# Editing a minibinder against a Catenulispora cupin

The target is a cupin from an unclassified Catenulispora.

Target sequence: MSYPPPRYLADRGEASATFRTVATDPELAIGDRSRVSLLSTGATTDGLYGLYRWDLLPAAPEPTPANTGHYHRTFSEAFYILDGTVALYDGTTWREATPGDYLFVPPGGIHSFANPSGAPASMLVLFAPGAPREPYFEELAAIRAEGRELSPGEWDELYARHDQYRA

Starting binder: SKAEKELDEKFKEAESQDLSVSEIMEMAGLDLNDPEAAKYFKALEEADMPQPDTLVLIRMLAKRMIAEAEKQ

Backbone model:
């Protein structure tokens, strides 16, 4: 097996790394419960991947709806739990995921996440390749901030614009 | 903790039983007279999820309550 063709062609390396502390505020708030940090985006990685920290804030307990899930056609997704506990749906059952637990979702894989207990939690969410997920997250944030209530058809239309399909 | 270990053992045994939502919540030590637990119960009853999912969701709430009580 060989490495892919090089993406960097100059004869010497360069100072091009970016550093971000945990103290940096999340860029997005999605409703009262989620804060999203844009660690690496499809744009900043030239399509290689997107990596986000998803912080689930303290909230009243709220069970998830029965067996809802979705899938994507153009990218894979992965979850890695950093702190607290997150419910992860793998297409068959909900799983209690704790720090260090990992879920890989290939394209077509049915999945979801939730925080039914309302206890605070944090996770990394990876997309590979680096799909343009920021516009989708921004639409979700705007909908919540404006208090809009979309019909089921309007949700489906929004999802489809962002490569997201109900299972 | 001892309480969390006991909870995990109860839930492992419950995987082979046919229990109602209220029976699972009571097994987990959740007081259905508590307003927060009552709301959770009502939502789970309405959702009518398969028992494996119900076990996960109730165990997560119970672990939160144990952790909060142990911080007192």
């Amino acid at each position: 097996m060989s490495y892919p063709p090089p993406r960097y062609l100059a004869d010497r390396g360069e100072a091009s790394a970016t550093f971000r502390t945990v103290a940096t505020d999340p860029e997005l708030a999605i409703g009262d419960r989620s804060r999203v940090s844009l660690l690496s985006t499809g744009a900043t990685t030239d399509g290689l991947y997107g990596l986000y920290r998803w912080d689930l804030l303290p909230a009243a307990p709220e069970p998830t709806p029965a067996n809802t899930g979705h899938y994507h056609r153009t990218f894979s997704e992965a979850f890695y739990i950093l702190d607290g506990t997150v419910a992860l749906y793998d297409g068959t059952t909900w799983r209690e995921a704790t720090p260090g637990d990992y879920l890989f979702v290939p394209p077509g894989g049915i999945h979801s996440f939730a925080n039914p207990s309302g206890a605070p939690a944090s996770m990394l969410v990876l997309f590979a390749p680096g799909a343009p997920r920021e516009p989708y997250f921004e639409e979700l944030a705007a909908i919540r901030a404006e208090g809009r209530e979309l019909s089921p058809g309007e949700w489906d239309e929004l999802y489809a614009r962002h490569d997201q399909y109900r299972a | 903790s001892k309480a969390e270990k006991e909870l995990d053992e109860k839930f492992k045994e419950a995987e082979s039983q046919d229990l109602s939502v209220s029976e699972i919540m009571e097994m987990a030590g959740l007081d259905l007279n508590d307003p927060e637990a009552a709301k959770y119960f009502k939502a789970l009853e309405e959702a009518d999820m398969p028992q494996p999912d119900t076990l996960v969701l109730i165990r997560m709430l119970a672990k939160r309550m144990i952790a909060e009580a142990e911080k007192q």

Every structure and binding effect described here is predicted by computation, not measured.

## Around the target's Pro61 loop

Q: Mutant 1 makes Leu61Trp and Lys71Ala in the template, the best binder so far. Leu61 rests on the target's Pro61, while Lys71 has no lasting target contact. What happens?

A: The pair is predicted to be very harmful, and the starting binder remains the template. The mutant cannot be placed reliably on the target, so no contacts explain the loss.

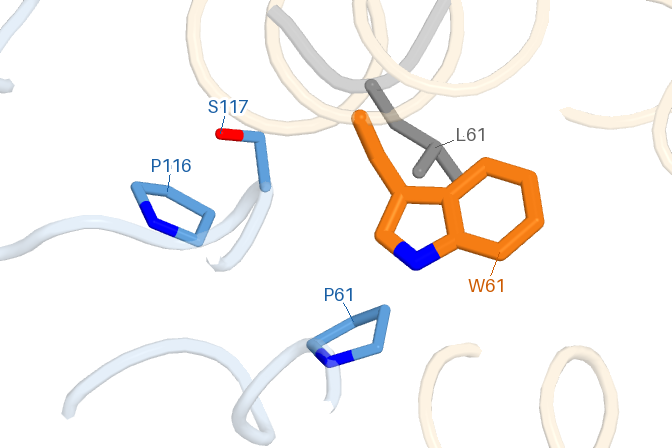
Leu61Trp near target Pro61, Pro116 and Ser117, with the old side chain gray, the new one orange and target residues blue. These views use one predicted model apiece and draw its polar contacts as dashes; the text counts only contacts that most of the models share.

Q: Mutant 2 combines Glu36Trp, Leu44Phe and Arg64Lys. Glu36 touches target Pro61, Leu44 touches target Pro63, and Arg64 hydrogen-bonds to the target backbone at Ala59, Ser117 and Gly118. How does it fare?

A: The set is predicted to be strongly deleterious, with no dependable binding geometry. Lysine keeps the charge but may not reproduce arginine's hydrogen bonds, though either new ring could also be responsible.

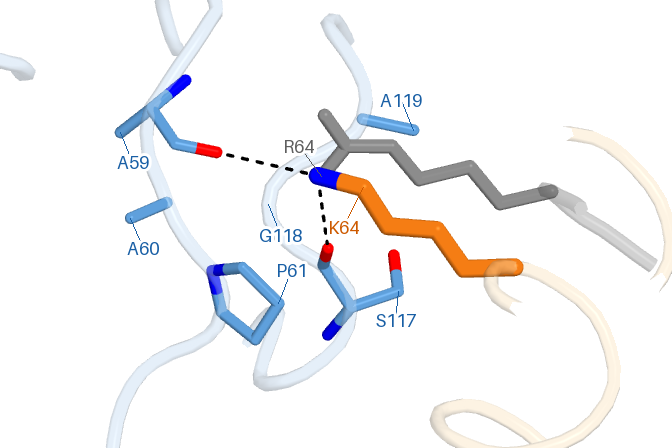
Arg64Lys beside target Ala59, Ser117, Gly118 and Ala119.

Q: Mutant 3 carries Glu36Ala and Tyr40Phe. Both original residues touch target Pro61, and Tyr40 also meets target Glu62, Pro63 and Pro116. Does trimming them matter?

A: The edits are predicted to be neutral and are not kept. Ala36 loses its contact, while Phe40 retains tyrosine's partners, suggesting that the glutamate and the hydroxyl are dispensable.

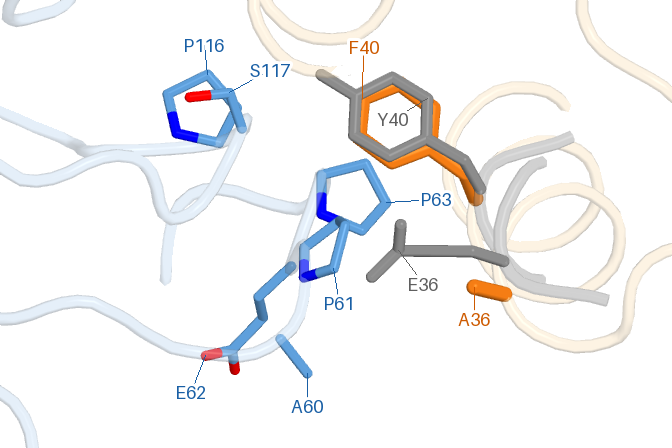
Tyr40Phe and Glu36Ala near target Pro61, Glu62, Pro63 and Pro116.

Q: Mutant 4 brings Ala43Arg, Ala47Asn and Met49Ile. Ala43 sits against target Pro63, Ala47 grazes target Ala66, and Met49 contacts target Ala66 and Trp94. What follows?

A: Together they are predicted to be very harmful. No convincing complex forms, perhaps because polar groups or a branched side chain fit these largely nonpolar contacts poorly.

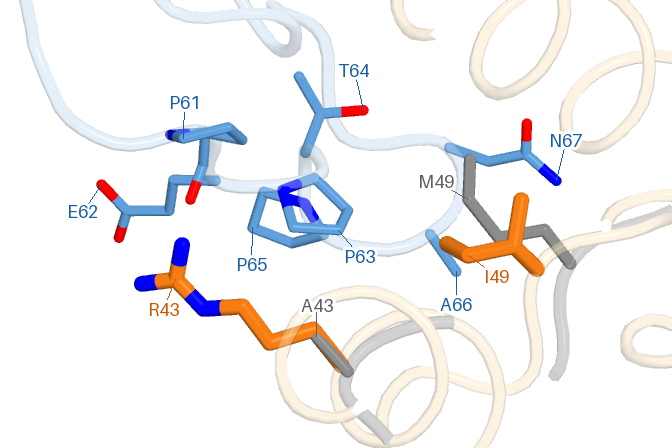
Met49Ile and Ala43Arg, overlaid on the template's pose, along target Pro61 to Asn67.

## The target strand around Trp94

Q: Mutant 5 has Glu36His, Pro50Asp and Val56Ile. Glu36 touches target Pro61, Pro50 brushes target Asn67, and Val56 lies across target Trp94, Arg95 and Glu96. What is the effect?

A: The combination is predicted to be strongly deleterious, leaving the binder's position uncertain. Losing proline could loosen a binder loop, or isoleucine could crowd the strand, but neither edit is tested alone.

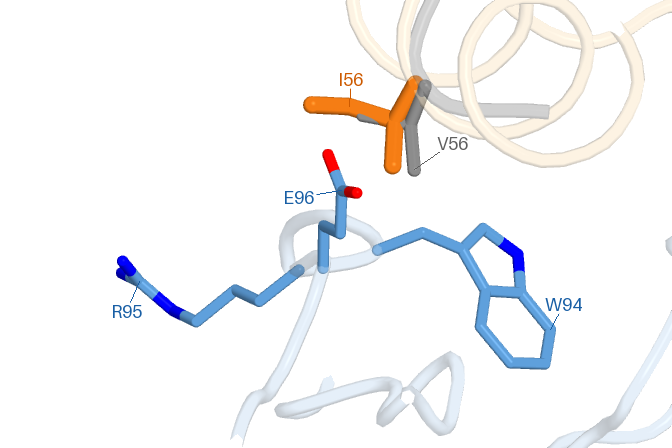
Val56Ile beside target Trp94, Arg95 and Glu96.

Q: Mutant 6 joins Tyr40Phe, Asp53Leu and Lys63Ile. Tyr40 contacts the target's Pro61 loop and Pro116, Asp53 hydrogen-bonds to target Thr93 and the Trp94 backbone, and Lys63 forms a salt bridge with target Glu96. How do nonpolar replacements do?

A: They are predicted to be very harmful, and no reliable arrangement emerges. Since Tyr40Phe is tolerated in mutant 3, losing the polar bonds of Asp53, Lys63 or both is the likelier cause.

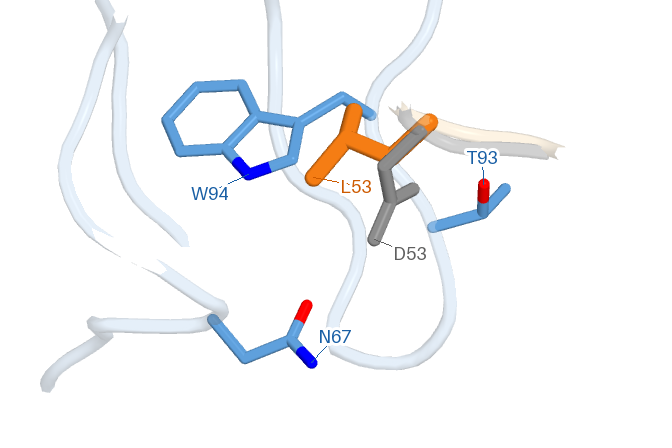
Asp53Leu, overlaid on the template's pose, near target Asn67, Thr93 and Trp94.

Q: Mutant 7 introduces Ala43Tyr, Glu46Ala and Leu57Phe. Ala43 touches target Pro63, Glu46 has no stable target partner, and Leu57 touches target Pro116. What happens?

A: The set is predicted to be beneficial, and this mutant becomes the template. Tyr43 lies along target Glu62, Pro63 and Thr64, and Ala46 skims target Thr64 and Pro65. Phe57 reaches target Ala87, Trp94 and Ala114 as well as Pro116. Its ring plausibly fills this hydrophobic patch better, although the other edits may share the credit.

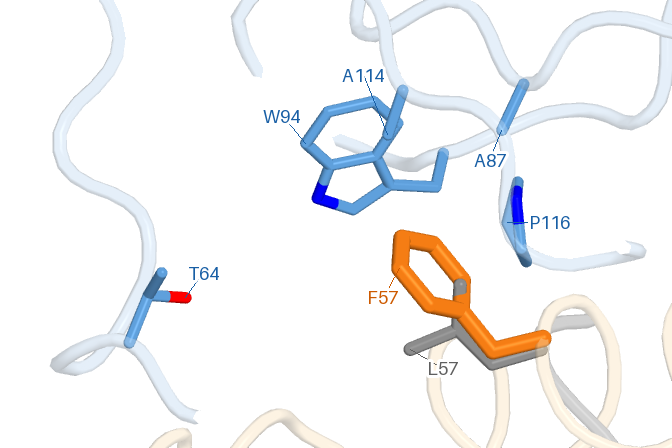
Leu57Phe among target Ala87, Trp94, Ala114 and Pro116.

## Where the target's strands meet Pro116

Q: Mutant 8 makes Met49Leu and Leu61Ile. In the new template, Met49 only grazes target Trp94, and Leu61 lightly meets target Pro116 and Ser117. Do these swaps matter?

A: They are predicted to be harmful. Leu49 contacts target Ala66, Ile61 brushes target Pro61, Pro63, Pro116 and Ser117, and the binder's Phe57 loses target Ala114. The edits may shift the ring in its patch.

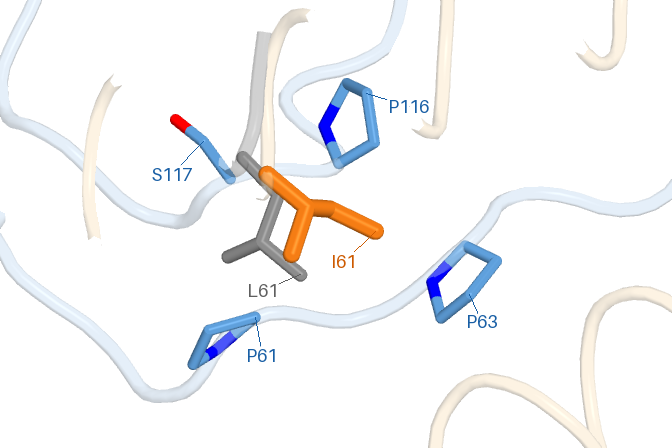
Leu61Ile near target Pro61, Pro63, Pro116 and Ser117.

Q: Mutant 9 pairs Asp53Thr with Met60Lys. Asp53 bonds to the target's Trp94 backbone, and Met60 spreads over target Thr85, Val86, Ala87, Glu96 and Pro116. What is the result?

A: The pair is predicted to be strongly deleterious, without a trustworthy bound structure. Lysine may bury a charge despite the nearby target Glu96, and threonine may miss the backbone bond.

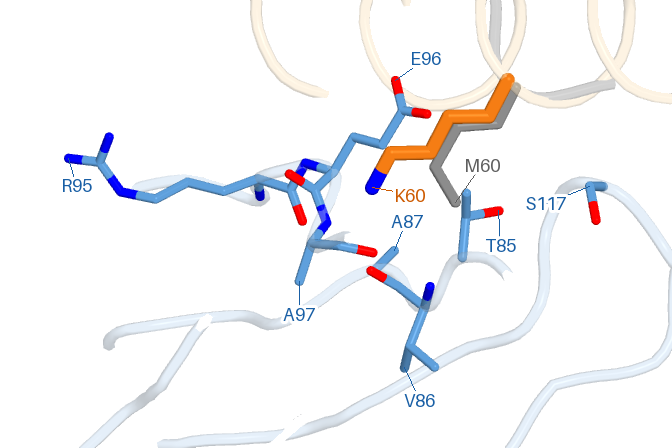
Met60Lys, overlaid on the template's pose, by target Thr85, Val86, Ala87 and Glu96.

Q: Mutant 10 carries Tyr43Ile, Phe57Glu and Arg64Asp. Tyr43 lines target Glu62 to Thr64, Phe57 occupies the hydrophobic patch, and Arg64 bonds to the target's Ser117 backbone. How does it fare?

A: These edits are predicted to be very harmful, and the binder finds no clear seat. A carboxylate probably suits the patch poorly, while aspartate lacks arginine's reach and hydrogen-bond donors.

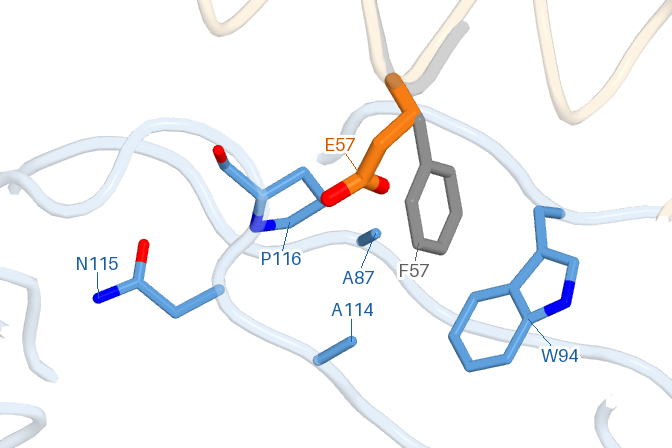
Phe57Glu, overlaid on the template's pose, among target Ala87, Trp94, Ala114 and Pro116.

Q: Mutant 11 combines Ala46Asn, Met60Thr and Arg64Tyr. Ala46 skims target Thr64 and Pro65, Met60 spans the target's strands and Pro116, and Arg64 meets target Ser117 and Ala119. What follows?

A: The trio is predicted to be strongly deleterious, with no credible placement. Threonine may be too short to replace methionine, and tyrosine may fit arginine's site badly.

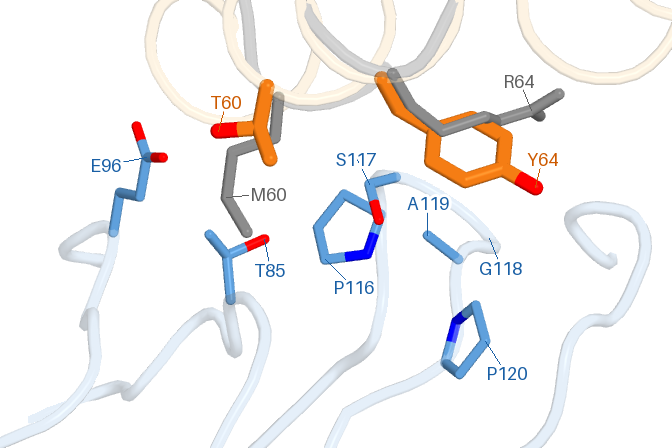
Met60Thr and Arg64Tyr, overlaid on the template's pose, near target Thr85, Glu96 and Pro116 to Pro120.

## The target loop from Pro116 to Ala119

Q: Mutant 12 makes Tyr40Phe and Leu61Trp. Tyr40 touches target Pro61 and Pro116 and hydrogen-bonds to the latter's backbone, while Leu61 grazes target Pro116 and Ser117. What is the effect?

A: The pair is predicted to be helpful, and both edits enter the template. Phe40 keeps target Pro116 without the hydrogen bond, and Trp61 settles against target Ser117 and Gly118, where its broad ring may cover the loop better. Leu61Trp also appears in mutant 1, so its value seems to depend on the rest of the binder.

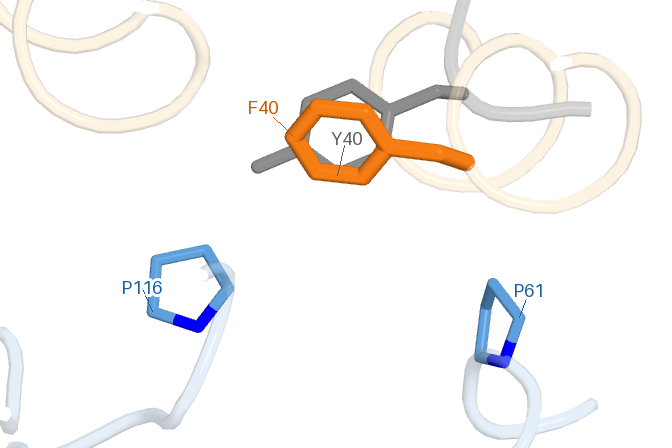
Tyr40Phe beside target Pro61 and Pro116.

Q: Mutant 13 has Asp53Val and Arg64His. Asp53 and Arg64 hydrogen-bond to the target backbone at Trp94 and Ser117, respectively. What happens?

A: The change is predicted to be very harmful, and no well-defined complex results. Valine's side chain cannot hydrogen-bond and histidine is shorter than arginine, so both anchors may be lost.

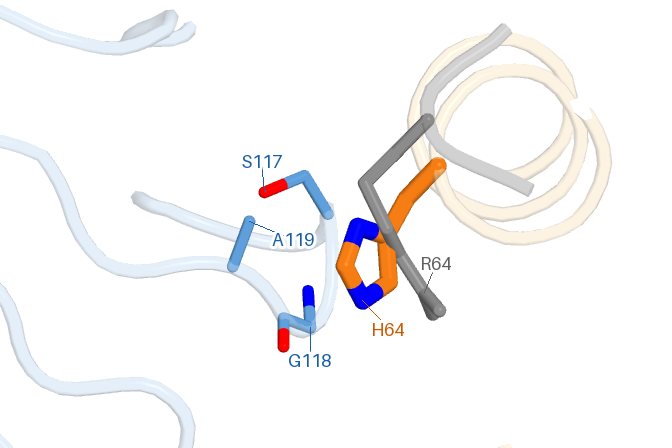
Arg64His near target Ser117, Gly118 and Ala119.

Q: Mutant 14 brings Lys39Ala, Tyr43Phe and Arg64Ser. Lys39 brushes target Pro61, Tyr43 now rests on that proline, and Arg64 covers target Ser117 to Ala119. How does it do?

A: The set is predicted to be deleterious. Ala39 and Phe43 keep the earlier contacts. Ser64 touches target Ser117 and Gly118, moves the backbone bond to Gly118 and no longer reaches Ala119, which may account for the loss.

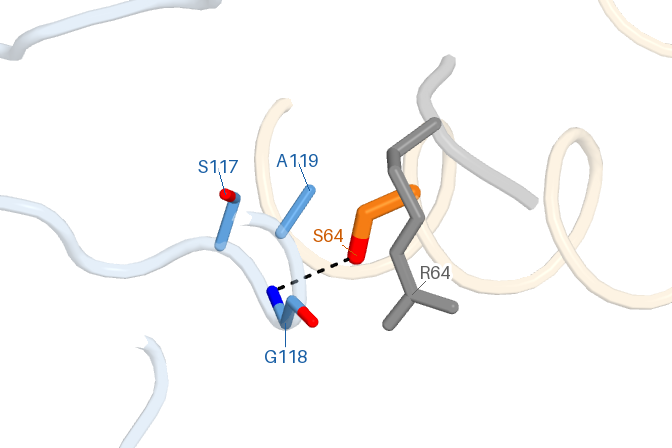
Arg64Ser beside target Ser117, Gly118 and Ala119.

## The target patch at Ala87 and Ala114

Q: Mutant 15 combines Phe40Leu, Val56Ala and Phe57Leu. Phe40 touches target Pro116, Val56 touches target Arg95, and Phe57 meets target Ala87, Trp94, Ala114 and Pro116. What do smaller side chains do?

A: They are predicted to be very harmful, leaving the binding mode unresolved. All remain nonpolar, so lost volume and ring surface are the probable cause.

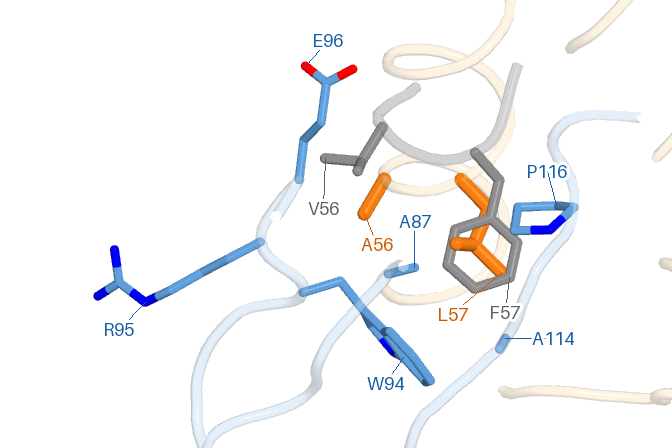
Phe57Leu and Val56Ala near target Ala87, Trp94, Arg95, Ala114 and Pro116.

Q: Mutant 16 pairs Phe57His with Arg64Asp. Phe57 sits in that same patch, and Arg64 bonds to the target's Ser117 backbone. What is the result?

A: The pair is predicted to be strongly deleterious, with no reliable fit. Histidine may be too polar for the patch, but Arg64Asp, shared with mutant 10, could suffice to explain the loss.

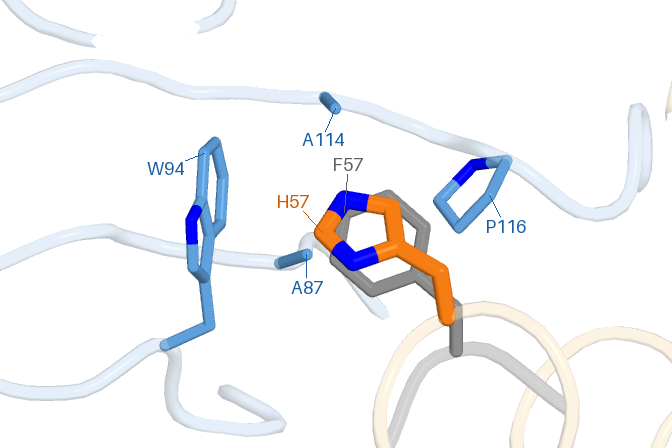
Phe57His among target Ala87, Trp94, Ala114 and Pro116.

Q: Mutant 17 carries Tyr43Phe and Phe57Leu. Tyr43 rests on target Pro61, and Phe57 covers the hydrophobic patch. How does it fare?

A: The edits are predicted to be very harmful. Phe43 touches target Pro61 and Asn67, while Leu57 keeps target Trp94 and Pro116 but loses Ala87 and Ala114. Elsewhere, binder Glu36 bonds to the target's Ala60 backbone, Trp61 meets that alanine, and Asp53 meets target Thr93. An underfilled patch probably outweighs these gains, though Tyr43Phe may contribute.

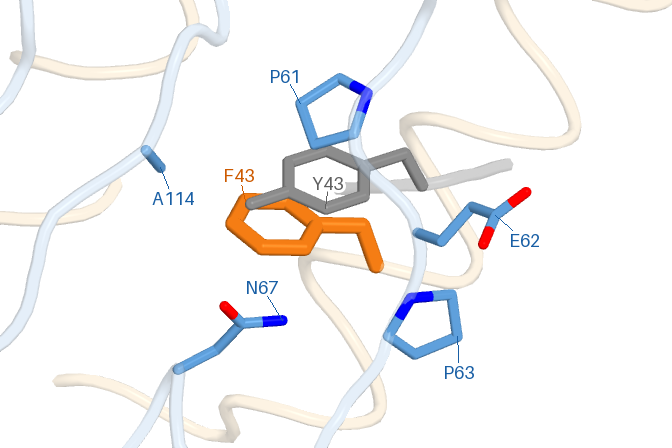
Tyr43Phe near target Pro61, Glu62, Pro63 and Asn67.

## The whole interface

The best design is mutant 12, which carries Tyr40Phe, Ala43Tyr, Glu46Ala, Leu57Phe and Leu61Trp. Together these edits are predicted to be strongly beneficial relative to the start, and the interface is modelled with confidence.

Final binder: SKAEKELDEKFKEAESQDLSVSEIMEMAGLDLNDPEAAKFFKYLEAADMPQPDTLVFIRMWAKRMIAEAEKQ

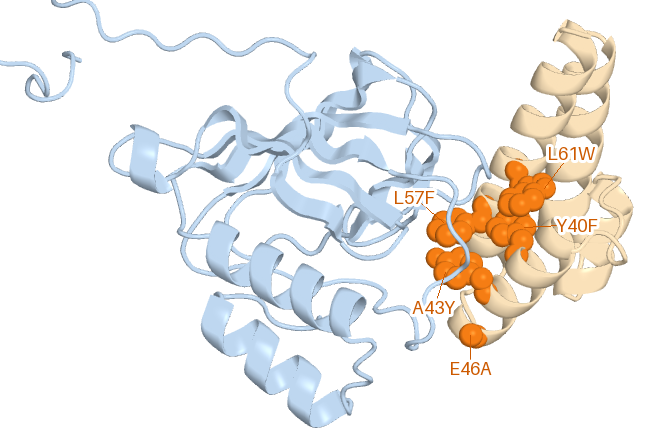
The final complex, with the target pale blue, the binder pale orange and side chains that differ from the start as orange spheres.

The predictions favor a hydrophobic center on the binder's fourth helix: Phe57 against target Ala87, Trp94, Ala114 and Pro116, a long, flexible Met60 beside it, and Val56 on target Arg95. Around this center they favor aromatic rings, with Phe40 on target Pro116, Tyr43 on target Pro61, and Trp61 on target Ser117 and Gly118.

They also favor keeping the polar anchors: Asp53 at the target's Trp94 backbone, a positive Lys63 opposite target Glu96, and the long hydrogen-bond donor Arg64 at the target's Ser117 backbone. Although the evidence comes from combined edits, the predictions argue against shrinking position 57, making 57 or 60 polar, making 53 nonpolar, or replacing Arg64, even with lysine.